A glutamate lying on a strand among leucine and aromatic side chains marked the binding site on the target, a MerR family transcriptional regulator from Holdemania. Substitutions were tested in an 87-residue minibinder against this site. All structures and outcomes described here were computed, and none was measured.

Target sequence: MKNLYQIQEICRLYHIGADSLRYYEKIGLIQPQRSEGNYRLYSLSDIWRLNVIRDLLKLGFSTRQIKTYLDARSVATTRSLLDEKEAILRQRIEEMKKDLQDVQNRRQSLEEALSEPMNQVCLRTFEKRRCLLLKENIEHDEDIDFLLTKLSGRLEEQLSILGNVDTGSMLELQPDGSVRCTSVFICTEDESYDFTLEAGDYLTLTYSGRYDTHHEHLRLLQETIENQHLKPAGNFLEFLLIDIHETQRYEEYVTQLQVRVVPA

Starting binder: MTSKERMKRLVEEIMERSPNPPSPEVRERAREYIDAIFELLEAKRRSGDGYLGARILIMMLKFLGYLARNGIRLTADDVRALFRLLR

Computed backbone of the complex, before any changes:
Amino acid sequence: MKNLYQIQEICRLYHIGADSLRYYEKIGLIQPQRSEGNYRLYSLSDIWRLNVIRDLLKLGFSTRQIKTYLDARSVATTRSLLDEKEAILRQRIEEMKKDLQDVQNRRQSLEEALSEPMNQVCLRTFEKRRCLLLKENIEHDEDIDFLLTKLSGRLEEQLSILGNVDTGSMLELQPDGSVRCTSVFICTEDESYDFTLEAGDYLTLTYSGRYDTHHEHLRLLQETIENQHLKPAGNFLEFLLIDIHETQRYEEYVTQLQVRVVPA
Amino acid sequence: MTSKERMKRLVEEIMERSPNPPSPEVRERAREYIDAIFELLEAKRRSGDGYLGARILIMMLKFLGYLARNGIRLTADDVRALFRLLR
Repeated sequence: MKNLYQIQEICRLYHIGADSLRYYEKIGLIQPQRSEGNYRLYSLSDIWRLNVIRDLLKLGFSTRQIKTYLDARSVATTRSLLDEKEAILRQRIEEMKKDLQDVQNRRQSLEEALSEPMNQVCLRTFEKRRCLLLKENIEHDEDIDFLLTKLSGRLEEQLSILGNVDTGSMLELQPDGSVRCTSVFICTEDESYDFTLEAGDYLTLTYSGRYDTHHEHLRLLQETIENQHLKPAGNFLEFLLIDIHETQRYEEYVTQLQVRVVPA
Repeated sequence: MTSKERMKRLVEEIMERSPNPPSPEVRERAREYIDAIFELLEAKRRSGDGYLGARILIMMLKFLGYLARNGIRLTADDVRALFRLLR
């Protein structure tokens, strides 16, 4: 059984750089011997410490934490270390479960968008939907500050969700037939919300293609409302169901218009 | 240097400060988002259609969400700088 190893052997066995080994020696994590030729020789004890160092660094422990454990190893400190390793691994598993759920939700949303009848006005019942209100346009630094205030304390969390959530626009038909966006909103499950889209019956119109056909589709929706003796009970809503997030091909973009209706 | 080129450069700088270097796939998708956002901005400038302002905002939010989802850390100053390039 070999008792001492040279640096090249250790680097090969552990896929570790010589600079890292020198650093571990510098901070006291390992204590290699010196040969007559003044090159480093690593013992079985050094190898055992290197295995512990590698495993714990992979889990995110600091070199200080690792040194404290290696210098004062006992049943009590080993138990503590194992408890902490388990907690870290459990948290990583929960993160991976969230990522898997996110992929599944995105697939479901994609399939639902692709299954929508195209260019047909449909009647659909929606439950009440909670929304965060955003500005319709960012022109000044104050508008950026307003946006950041809405997202503050949740910036990274809210931003990470935006790729998969119902983000929409409120649209208003003007007397001259033009369309104005009055606000942008994000649908949310959060208890902290600004307003709700009321539950009820909605006309929906789903269409494909780029943004430059929205006027035609809004006109069709308005004509359907009139022809069916209905009355808008809220703003026209626009949702981008498929866009650059899912495809580079603009002909695959899918937009859905919605408007709550009541009998005229 | 165009505003689109400035945004691409700023996004690369933000990515380089990330503790986890992004994959080539993430870098390419970021460029695609920026291209799409500036296509909308050019269309808005040509048409004067205020509706496109809302579309640009939504696309920016989706872009920022994509970056955050992929581990890119965004500060409030980063967000301000990115939005200023659209003016």

The first candidate changed Y to F at position 51, R to S at 55 and F to K at 83. Binder Y51 and R55, on helix 3, had both bonded to that glutamate, target E238, while F83 on helix 4 lay against target I138, I144 and L147. The combination was expected to weaken binding greatly and was discarded. No reliable bound arrangement emerged, plausibly because both E238 partners were lost and a charge faced a hydrophobic patch.

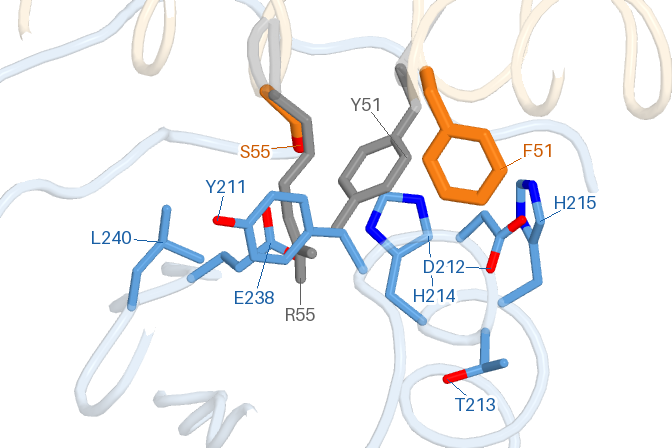
Y to F at 51 and R to S at 55 near target Y211, H214 and E238, with old side chains gray, new ones orange and target residues blue. Dashes in these pictures mark polar contacts in a single prediction; only those that persist from model to model count as bonds in the text.

The second candidate changed S to E at position 47, which had no stable contact, and L to I at loop position 74, which grazed target L155 and L159. Predicted binding stayed roughly put, and neither was kept. Binder I74 settled against target L159, but E47 still found no partner.

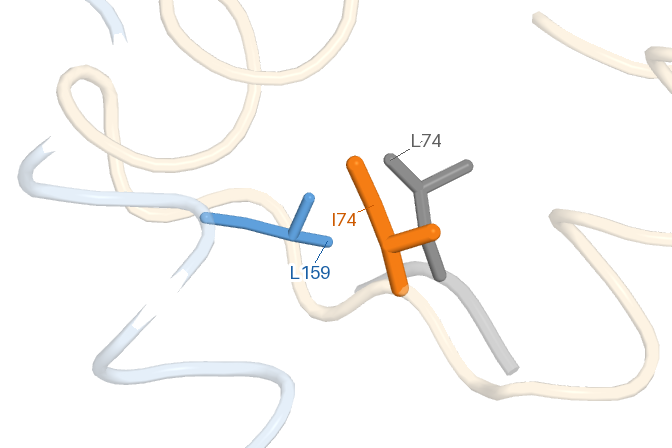
L to I at 74 beside target L159.

The third candidate changed L to M at position 57, which touched target I138 and V184, and R to Q at 69, loosely near target S160 and N164. According to the structural model, the pair left binding essentially unaffected, and it was dropped. Binder M57 traded target V184 for K135, and Q69 hydrogen-bonded to S160 and N164, perhaps merely replacing bonds to water.

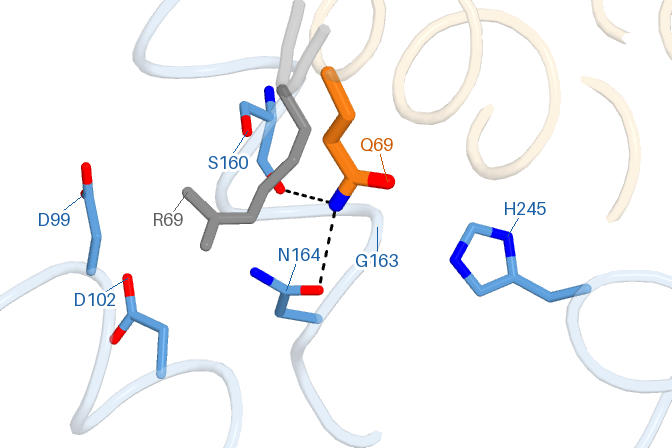
R to Q at 69 near target D102, S160 and N164.

The fourth candidate changed L to D at position 40, M to V at 59 and T to L at 75. The old residues respectively rested on target Y211, rested on I244 and skimmed L155. In this binder, the set reduced predicted binding and was rejected. Binder D40 still met the Y211 ring, probably a poor neighbor for a carboxylate, and the shorter V59 scarcely reached I244.

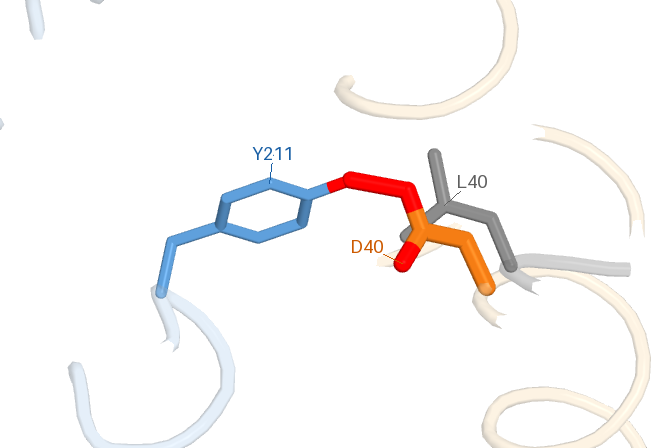
L to D at 40 beside target Y211.

The fifth candidate changed E to T at position 32, which hydrogen-bonded to target Q248, and L to K at 61, which nestled against target L147 and L162. It would seem that the pair left predicted affinity far lower, and it was discarded. Binder T32 lost the hydrogen bond, while K61 bonded to target T167 and the backbone of L162 and V165. Those bonds probably could not repay the cost of burying a charge.

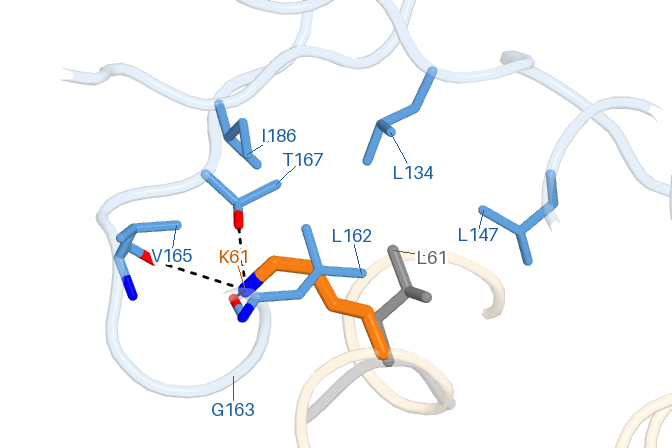
L to K at 61 among target L147, L162, V165 and T167.

The sixth candidate changed L to M at position 57 and M to T at 59, where the old residues met target I138 and V184, and I244, respectively. The pair was expected to leave binding about as it was and was not adopted. Binder M57 kept both contacts and T59 largely withdrew from I244, suggesting that a long side chain at 59 was dispensable.

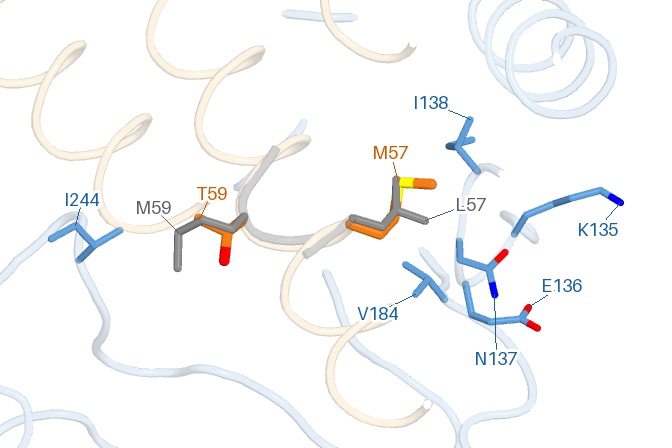
L to M at 57 and M to T at 59 near target I138, V184 and I244.

The seventh candidate changed R to Y at position 29 and Y to S at 51. Binder R29 had bonded to the backbone of target I244 and H245, and Y51 had contacted target L171, H214 and E238. Predicted binding went down, so the starting design stood. Binder Y29 made no lasting contact, and S51 bonded to H214 but lost L171 and E238. Either loss could have been responsible.

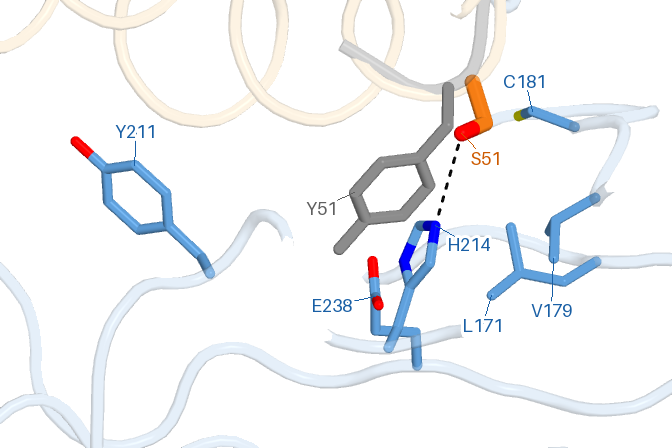
Y to S at 51 near target L171, V179, H214 and E238.

The eighth candidate changed L to M at position 57, beside target I138 and V184, and R to N at 80, which lay along target I144 and L148 and paired with D145. According to the structural model, this decreased binding, and it was rejected. Binder M57 shifted to target K135, while N80 lost the salt bridge and most of its packing. Since earlier M57 candidates had been neutral, N80 was the likelier cause.

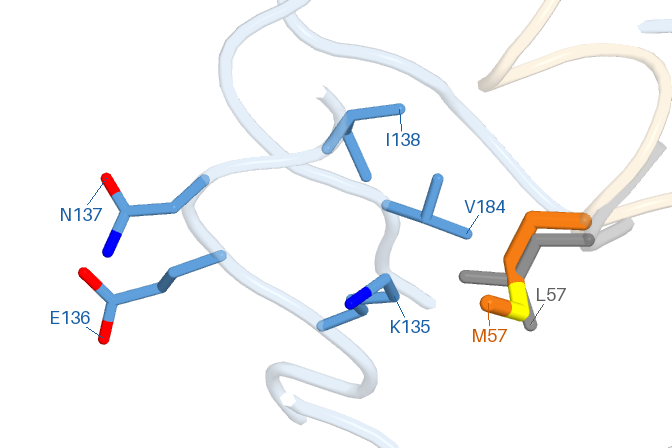
L to M at 57 near target K135, I138 and V184.

The ninth candidate changed A to G at position 54, which touched target C181 and shared a backbone hydrogen bond with E136, and M to T at 59, which rested on target I244. In this binder, the pair boosted predicted binding, giving the best design so far. Both new residues made only faint contact, but binder G50 gained a backbone bond to target C181, and binder I58 reached target L240. Less bulk may have let helix 3 settle differently, although neither substitution was tested alone.

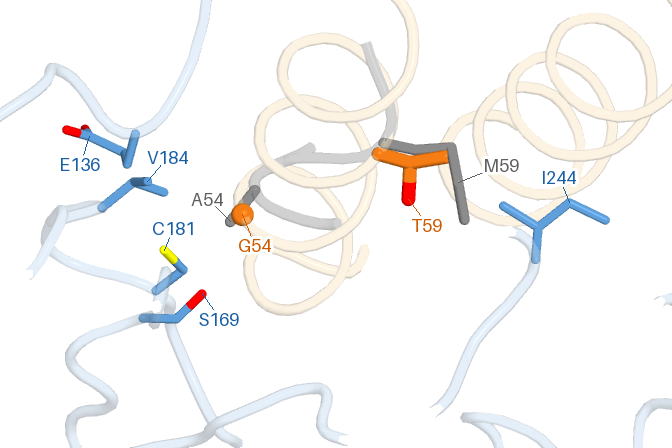
A to G at 54 and M to T at 59 near target E136, C181 and I244.

The tenth candidate, built on that design, changed Y to Q at position 33, which contacted target I244 and H245, and G to Y at 54, which lay loosely by target C181 and V184. The pair seemed to leave computed affinity lower and was dropped. Binder Q33 preserved the old contacts, and Y54 added packing and a bond to target E238. However, the backbone bond from binder G50 to C181 disappeared, suggesting that the ring crowded the helix.

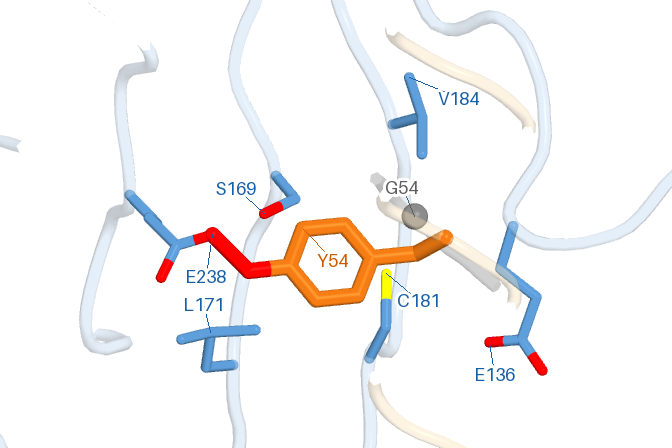
G to Y at 54 among target S169, C181, V184 and E238.

The eleventh candidate changed E to A at position 39, R to K at 84 and R to W at 87. Binder E39 had formed a salt bridge with target R210, and both arginines with target D141. The set was expected to leave binding much the same and was not kept. Binder K84 retained its bridge and W87 spread over target I138 through D141, possibly offsetting the bridges lost at 39 and 87.

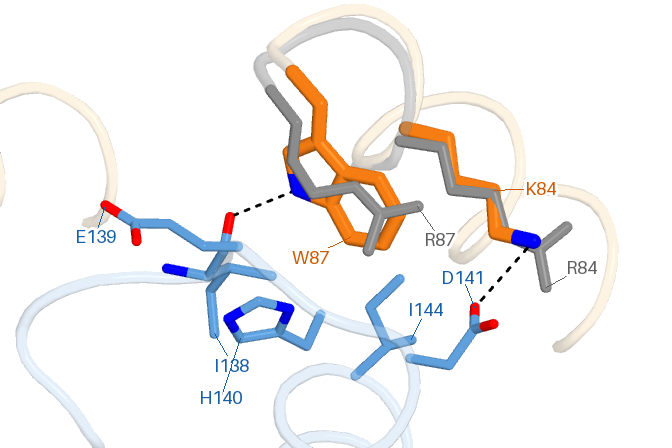
R to W at 87 and R to K at 84 near target I138, H140 and D141.

The twelfth candidate changed A to N at position 43, R to M at 55 and G to M at 65. Binder A43 had touched target Y211, R55 had bonded to target E238 and T255, and G65 had brushed target L162. Modelled binding went down, and the set was rejected. Binder N43 loosened from Y211 and M65 met L162. M55 kept its packing but lost both polar interactions, a plausible source of the decline.

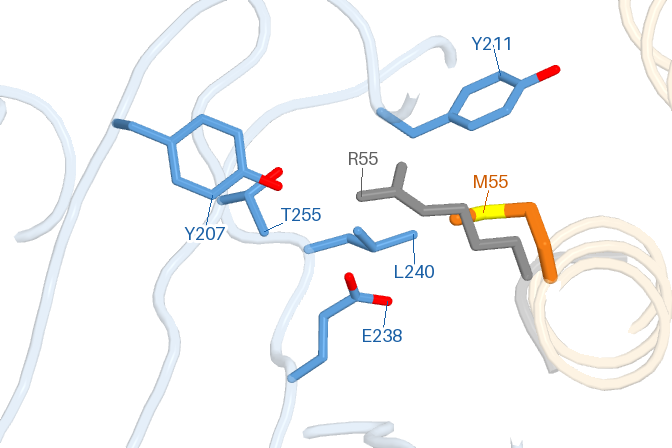
R to M at 55 among target Y211, E238, L240 and T255.

The thirteenth candidate changed G to T at position 50, backbone-bonded to target C181, and L to M at 57, then resting on target V184. According to the structural model, the pair increased binding, and this became the best design so far. Binder T50 lost the backbone bond, while M57 spanned target I138 and V184. The added packing may have helped, but no earlier M57 candidate had improved, so the contacts did not fully explain the gain.

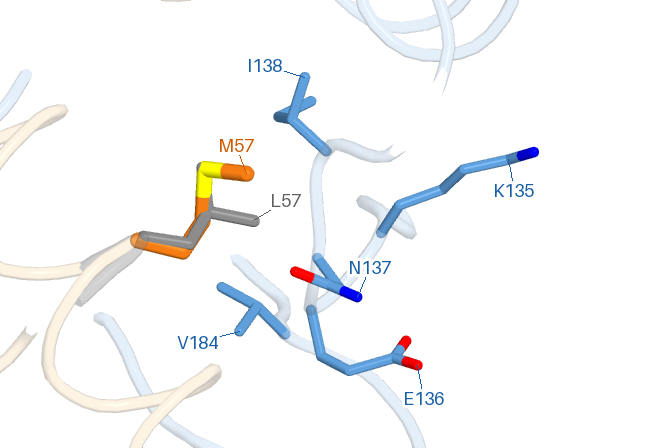
L to M at 57 beside target I138 and V184.

The fourteenth candidate changed Y to I at position 33, G to R at 53 and I to V at 58. Binder Y33 had contacted target I244 and H245, G53 had grazed target E136, and I58 had covered target T167, G168, V184 and L240. It would seem that the set left predicted affinity higher, and it was kept. Binder I33 retained the packing without the hydrogen bond to H245, V58 kept the same partners, and R53 lay along target E136 and N137. Arginine may have suited that acidic loop, although its contribution was not isolated.

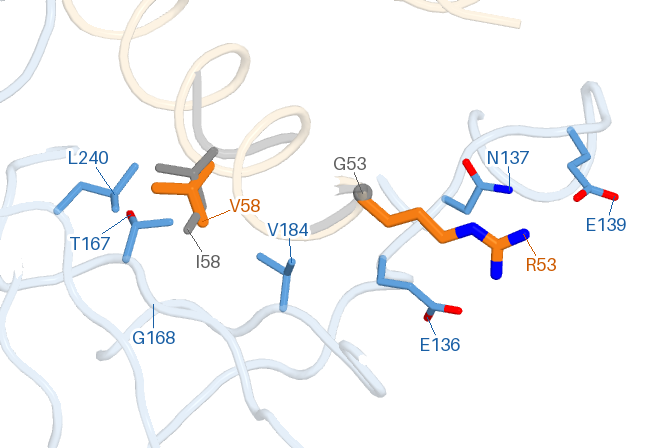
I to V at 58 and G to R at 53 near target E136, N137, V184 and L240.

This design was the best overall and was predicted to bind far better than the start. It carried the new residues I33, T50, R53, G54, M57, V58 and T59.

Final binder: MTSKERMKRLVEEIMERSPNPPSPEVRERAREIIDAIFELLEAKRRSGDTYLRGRIMVTMLKFLGYLARNGIRLTADDVRALFRLLR

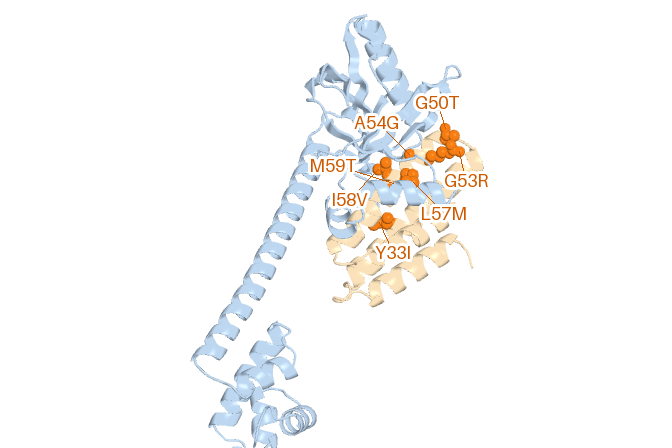
The final complex, with the target pale blue, the binder pale orange and side chains that differ from the start as orange spheres.

Although substitutions were always tested in groups, the predictions favored an interface centered on binder helix 3. There, Y51 and R55 engaged target E238, K62 paired with target D243, and hydrophobic side chains at 57, 58 and 61 covered target I138, V184, L240 and L162. Small residues at 54 and 59, threonine at 50 and arginine at 53 accompanied the gains.

On the flanks, the favored binder kept nonpolar residues at 33, 40 and 83, with R29 reaching the target backbone at H245 and R80 pairing with target D145. The predictions argued against charges at binder positions 40, 61 and 83, a bulky ring at 54, and loss of the polar groups at 29, 51, 55 and 80.